# A minibinder for ribosome-binding factor A

On ribosome-binding factor A from Thermotogae, this binder covers a stretch of β-sheet, the neighbouring loops and one face of the C-terminal helix. The binder has 73 residues and forms two helices joined by a loop. All structures and effects described here are model predictions, untested by experiment.

Target sequence: MAQYRREMLESEMKKLITQGFSQLKDPRLKDKFIDINMVRLSKDKSYLDVYVSSLDEDIDTIINILNNAKGMFRTLIAKNIKMFKVPEVRFHKDEGIEASIRINKLIEKIEKNEEGK

Starting binder: SRRERLLRALAYYKEKFEAFEQAKAELKRNRKSKANRKVYYEKREELLEAYNELIEELEEVEEEIEEEEEENQ

Each mutant is made from the best design so far and compared with it. Replaced residues always belong to the binder, and the partners they touch belong to the target.

## The strand around target Asp35

The first mutant changes Tyr13 to His and Arg44 to Ser. Tyr13 grazes target Gly96, while Arg44 forms a salt bridge with Asp35, hydrogen-bonds to the Ile36 backbone and lies against Asn37. The mutant underperforms in silico and has no reliable docking position. Serine probably cannot stand in for arginine's reach and charge.

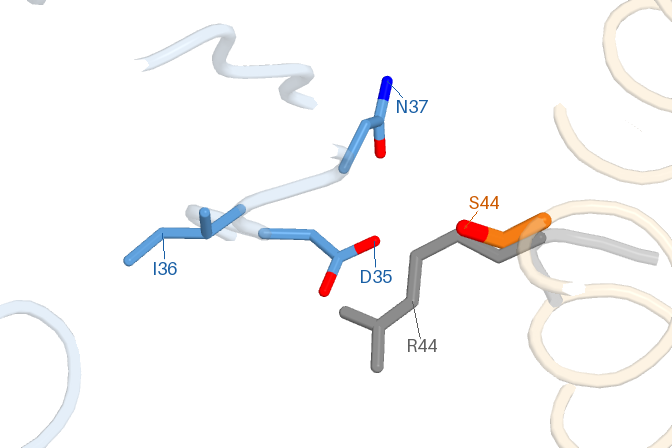
Arg44 to Ser beside target Asp35, Ile36 and Asn37, with the old side chain gray, the new one orange and target residues blue. Throughout, dashed lines are the polar contacts of just the one model drawn; the description keeps to bonds found in a majority of the models.

The same two positions next change as Tyr13 to Phe and Arg44 to Phe. Predicted affinity falls sharply, again without a dependable placement. Both mutants remove arginine's polar bonds, a plausible shared cause, though both also alter Tyr13.

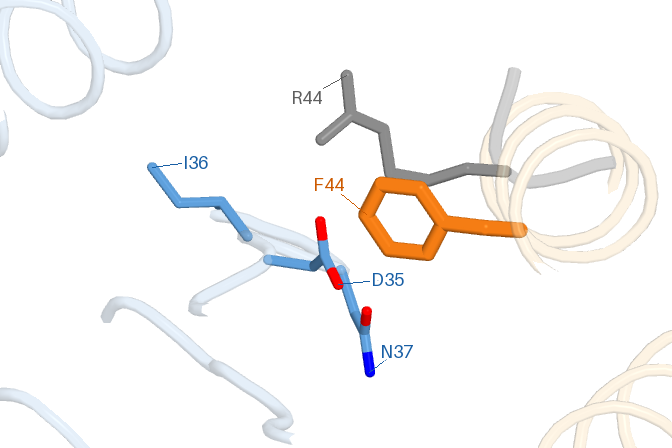
Arg44 to Phe near target Asp35, Ile36 and Asn37.

## The C-terminal helix and the loop at target Leu55

Leu10 to Phe comes with Leu58 to Met. Both leucines rest on target Ile103, and Leu58 also on Arg102. The modelled interaction gets stronger, and both replacements are kept. Phe10 adds contact with target Ser100 and Met58 with Leu106, so the pair may cover this largely nonpolar helix face more fully.

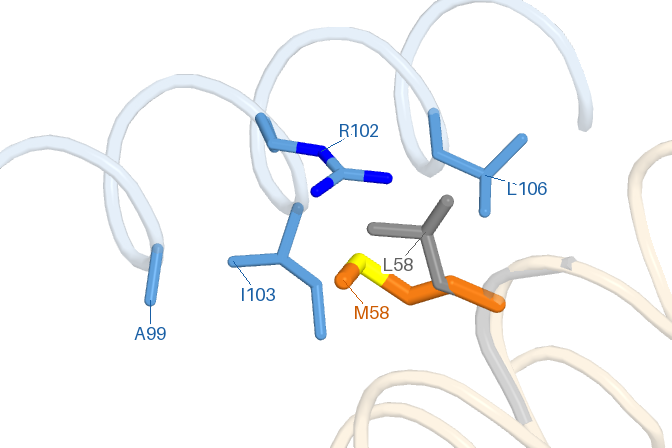
Leu58 to Met among target Ala99, Arg102, Ile103 and Leu106.

Lys28, which lies against target Leu55, becomes Arg, and Glu45, which skims Lys14, becomes Leu. Predicted affinity hardly moves, and neither is retained. Arg28 hydrogen-bonds to the target's Leu55 backbone and Leu45 has no lasting partner. Binder Tyr40 loses a bond to target Ser53, perhaps offsetting the gain.

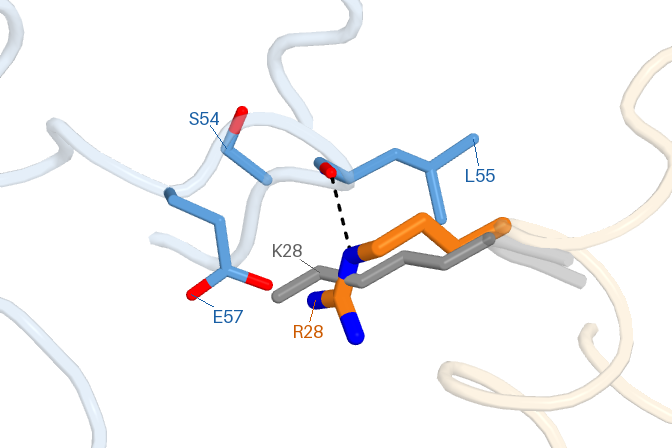
Lys28 to Arg near target Ser54, Leu55 and Glu57.

## The sheet and its flanks

Phe20 to Glu and Leu48 to Ala replace residues that sit on target Asn37 and Ser53, and on Met38, respectively. The modelled interaction gets weaker. Both new side chains only brush the sheet, and binder Tyr40 loses target Asp35, suggesting that nonpolar bulk helps seat the binder here.

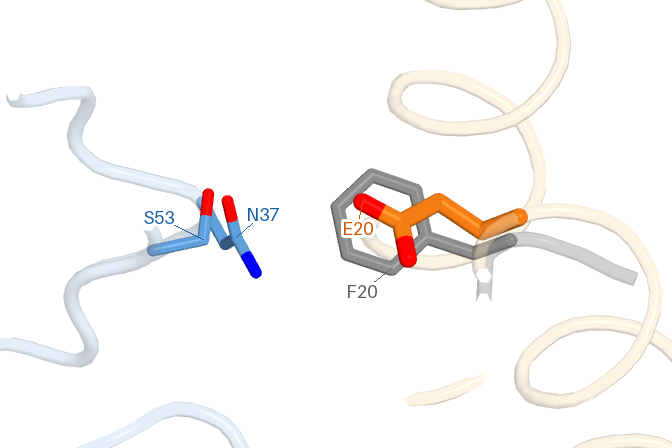
Phe20 to Glu over target Asn37 and Ser53.

Arg3 to Lys is paired with Leu54 to Ile. Arg3 forms a salt bridge with target Glu111, and Leu54 is just within reach of Ala99 and Ile103. The mutant performs about equally in silico and is set aside. Lys3 keeps the bridge and touches target Ile107, while Ile54 meets Ile103, as befits conservative exchanges.

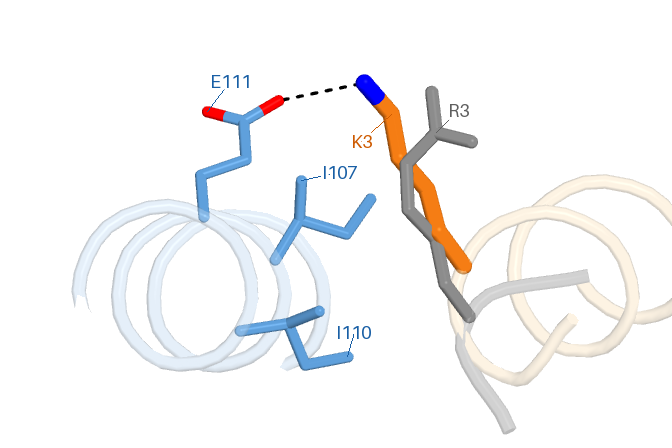
Arg3 to Lys beside target Ile107, Ile110 and Glu111.

The next mutant has Tyr40 to Phe and Tyr51 to Met. Tyr40 lies against target Phe33 and hydrogen-bonds to Asp35 and Ser53, while Tyr51 covers Met38. Predicted affinity falls. Met51 still touches target Met38 and adds Glu95, but Phe40 lacks the hydroxyl for either bond. That loss or the missing ring at binder position 51 could be responsible.

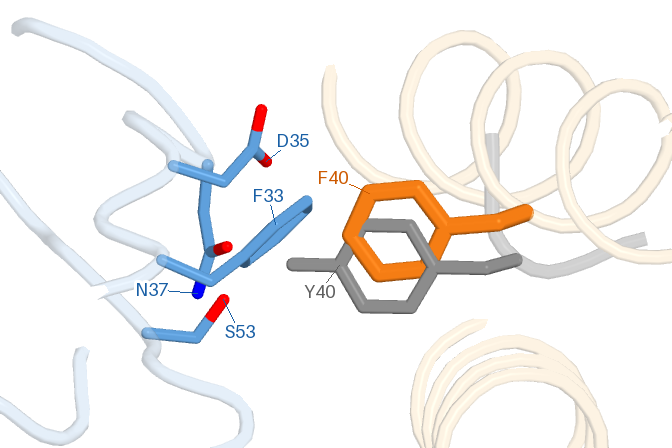
Tyr40 to Phe among target Phe33, Asp35, Asn37 and Ser53.

Lys28 to Arg returns, now with Leu47 to Tyr; the old residues touch target Leu55 and Met38, respectively. This mutant outperforms the best design so far in silico, and both replacements carry forward. Arg28 hydrogen-bonds to the target backbone at Ser54 and Leu55. Tyr47 stays on Met38 and adds a hydrogen bond to Asp94. The earlier neutral Arg28 mutant hints that tyrosine matters, but neither replacement is tested alone.

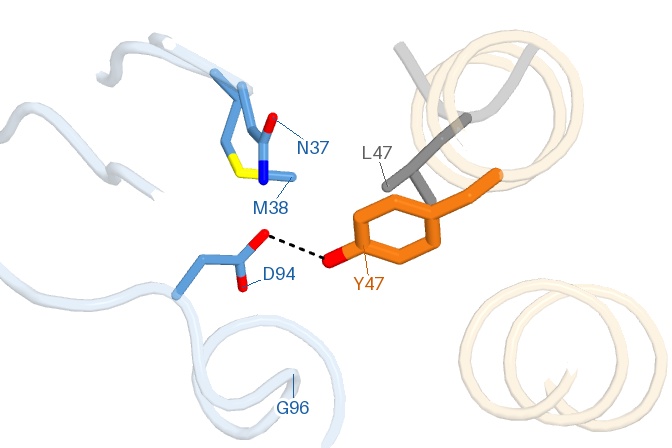
Leu47 to Tyr near target Asn37, Met38, Asp94 and Gly96.

Leu6 to Met and Lys24 to Met alter contacts with target Leu106 and Ile107, and with Leu55, respectively. The modelled interaction is essentially unchanged, so the best design so far stands. Met6 trades target Ile107 for Ile103, and Met24 only skirts Leu55, suggesting some freedom at both positions.

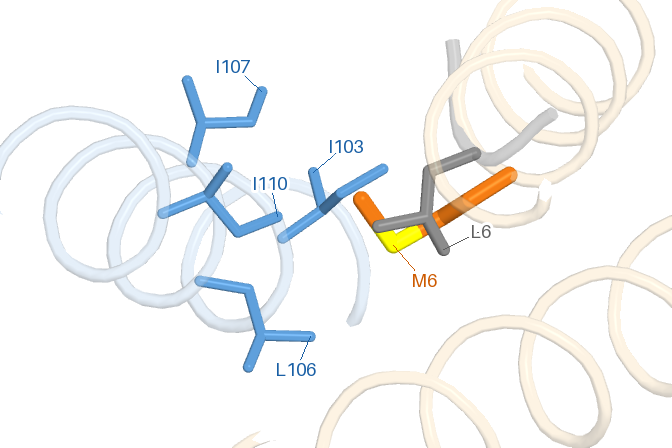
Leu6 to Met facing target Ile103, Leu106, Ile107 and Ile110.

Leu27, against target Phe33 and Leu55, changes to Met, while Leu48, now against Asn37, changes to Gln. The mutant underperforms in silico. Met27 keeps its partners and Gln48 gains a hydrogen bond to the Asn37 backbone. However, binder Arg44 and Tyr13 lose their bonds to the target backbone, so one new bond may come at the expense of others.

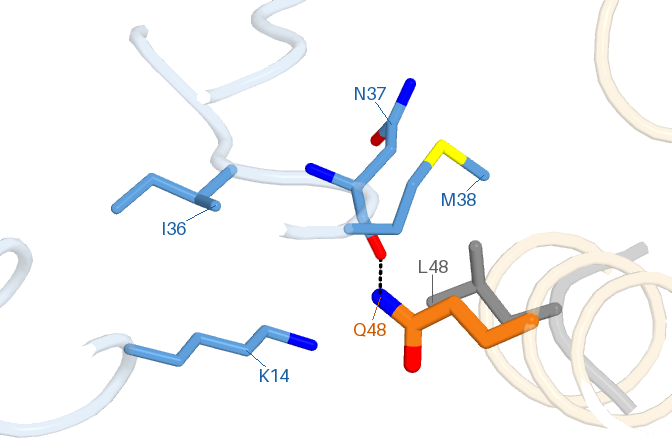
Leu48 to Gln near target Lys14, Ile36, Asn37 and Met38.

## Around target Met38 and the C-terminal helix

Tyr51 to Glu is combined with Ile65 to Leu. Tyr51 now both covers target Met38 and hydrogen-bonds to Glu98, and Ile65 touches Lys109. Predicted affinity drops. Leu65 adds target Asn113, while Glu51 keeps only Met38. A carboxylate is probably a poor substitute for a ring between methionine and another acid.

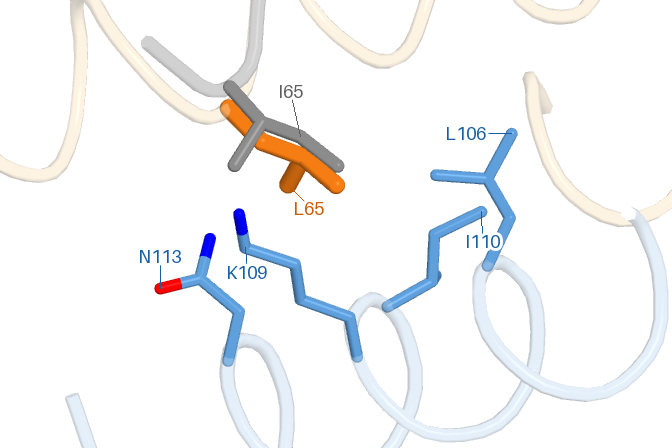
Ile65 to Leu beside target Leu106, Lys109, Ile110 and Asn113.

Phe17, which rests on target Glu95 and Gly96, becomes Tyr, and Tyr51, on Met38 and Glu98, becomes Asn. The modelled interaction weakens. Tyr17 adds a hydrogen bond to the Glu95 backbone, but the short Asn51 loses target Glu98. Every mutant that removes Tyr51 underperforms, which points to a role for its large ring.

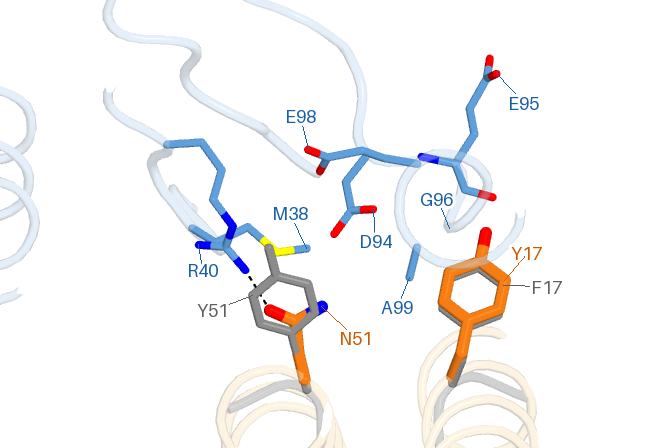
Phe17 to Tyr and Tyr51 to Asn around target Met38, Glu95, Gly96 and Glu98.

Val61 to Leu and Glu68 to His follow. Val61 contacts target Leu106 and Ile110, and Glu68 barely reaches Asn113. Predicted affinity holds level, and neither is adopted. Leu61 keeps the same partners and His68 has no consistent one, so the extra bulk appears to add little.

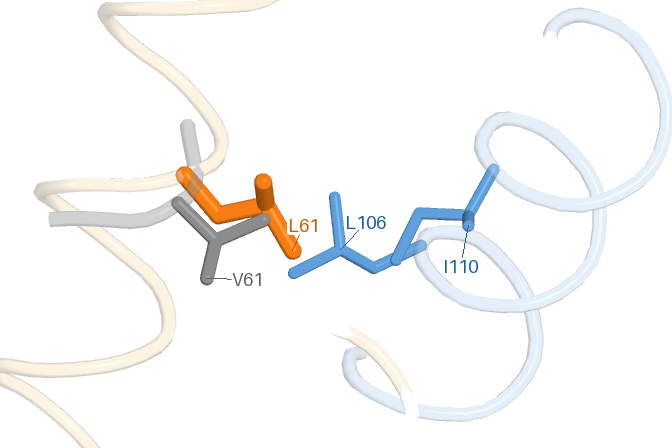
Val61 to Leu against target Leu106 and Ile110.

## The charged patch and the rim

Ile55 to Asp comes with Glu56 to Arg. Ile55 grazes target Arg40 and Arg102, and Glu56 has no stable contact. Predicted affinity rises, and this becomes the best design so far. Asp55 forms salt bridges with target Arg6, Arg40 and Arg102, though it also lies near Glu7, with which binder Arg56 pairs. Matching both kinds of charge probably explains the joint gain.

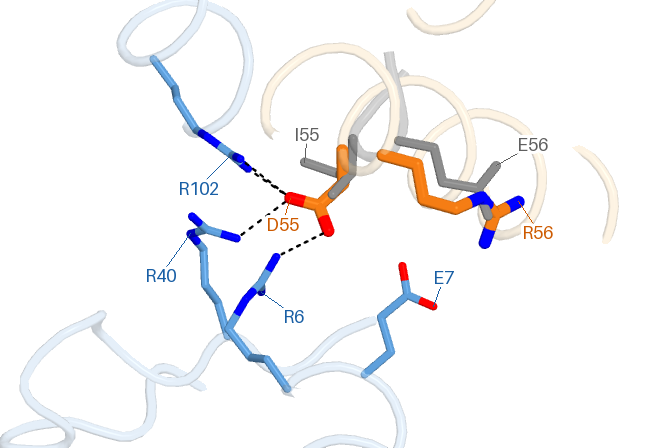
Ile55 to Asp and Glu56 to Arg among target Arg6, Glu7, Arg40 and Arg102.

Phe17 to Tyr is tried again over target Glu95 and Gly96, with Glu63 to Asp at a position lacking a regular partner. The mutant is on a par in silico and is not kept. Tyr17 again bonds to the Glu95 backbone, and Asp63 just brushes target Lys43. This suggests that Asn51 caused the earlier decline.

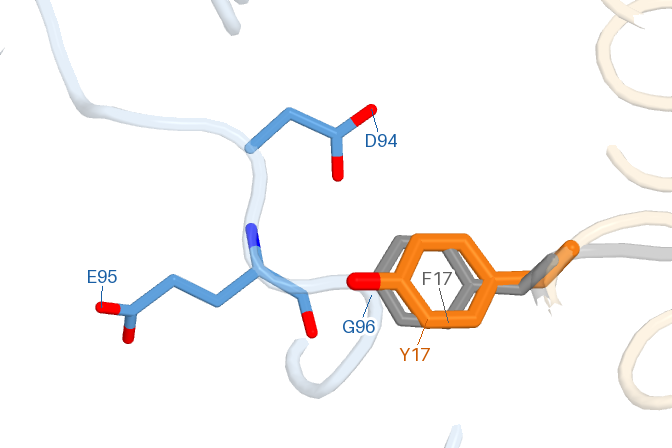
Phe17 to Tyr beside target Asp94, Glu95 and Gly96.

Arg3 to Lys is now joined by Leu6 to Val. Arg3 contacts target Ile107 and Glu111, and Leu6 contacts Leu106. The modelled interaction stays much the same, and neither carries forward. Lys3 preserves both contacts and Val6 shifts to target Ile103, so the side-chain types seem to matter more than their exact shapes.

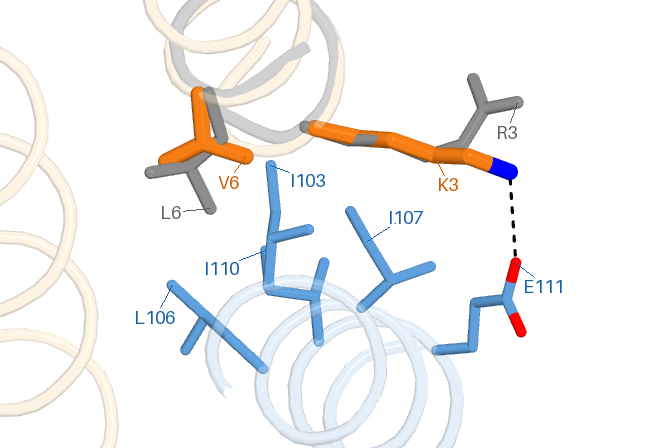
Leu6 to Val and Arg3 to Lys along target Ile103, Leu106, Ile107 and Glu111.

Arg28 to Met and Leu48 to Lys replace the residue bonded to the target backbone at Ser54 and Leu55 and the one resting on Asn37. Predicted affinity falls steeply. Met28 still touches target Leu55 but makes neither bond, and Lys48, now against Met38, brings a positive charge close to target Lys14. Lost bonds and repulsion may both contribute.

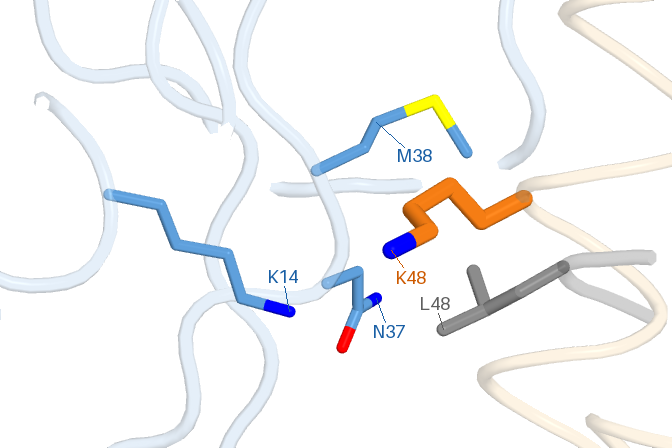
Leu48 to Lys near target Lys14, Asn37 and Met38.

Leu6 to Val is paired with Ile65 to Leu; the old residues touch target Leu106, and Lys109 and Ile110, respectively. The mutant shows no clear difference in silico and is left aside. Val6 adds target Ile103 and Leu65 adds Asn113. This tolerance suggests that Glu51 accounts for the earlier drop with Leu65.

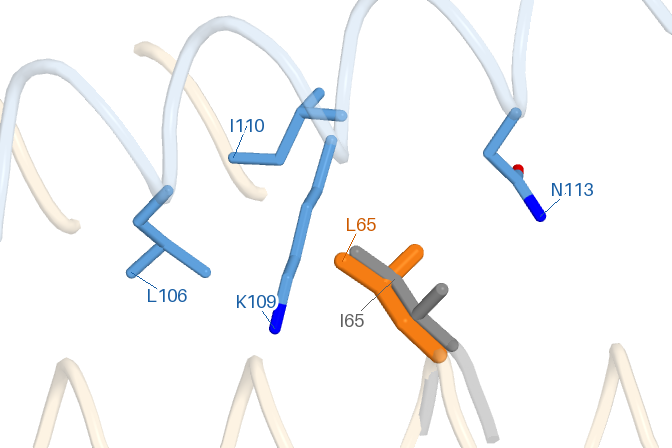
Ile65 to Leu alongside target Leu106, Lys109, Ile110 and Asn113.

## The whole interface

The best design overall carries Leu10 to Phe, Lys28 to Arg, Leu47 to Tyr, Ile55 to Asp, Glu56 to Arg and Leu58 to Met. It far outperforms the starting binder in silico, and its interface is predicted with confidence.

Final binder: SRRERLLRAFAYYKEKFEAFEQAKAELRRNRKSKANRKVYYEKREEYLEAYNELDREMEEVEEEIEEEEEENQ

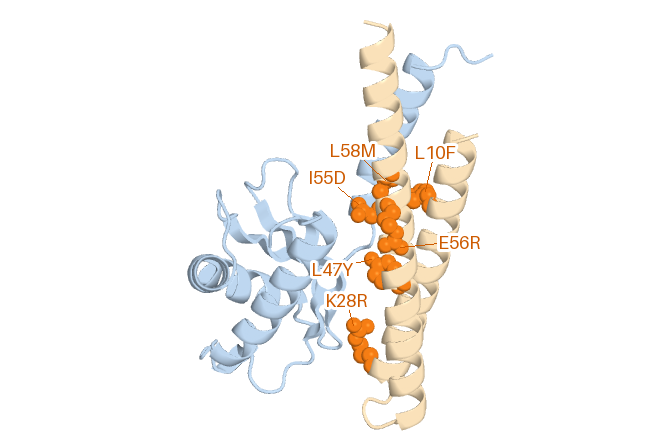
The final complex, with the target pale blue, the binder pale orange and side chains that differ from the start as orange spheres.

Along the sheet and loops, the predictions favor side chains that combine packing with hydrogen bonds: binder Arg44 and Tyr40 at target Asp35, Arg28 at the Ser54 and Leu55 backbone, and Tyr47 and Tyr51 over Met38. They also favor nonpolar bulk at binder Phe20 and Leu48, and Phe10 and Met58 against target Ile103. The charged patch is best matched by binder Asp55 among the target's three arginines, with binder Arg56 facing Glu7. Conservative replacements at binder positions 3, 6, 17, 61 and 65 make little predicted difference.

The changes to avoid, judging from paired replacements, are removing binder Arg44 along with Tyr13, dropping the Tyr40 hydroxyl or the Tyr51 ring, and losing the backbone bonds of Arg28. The predictions also disfavor a small, polar or charged residue at binder position 48, especially a lysine near target Lys14.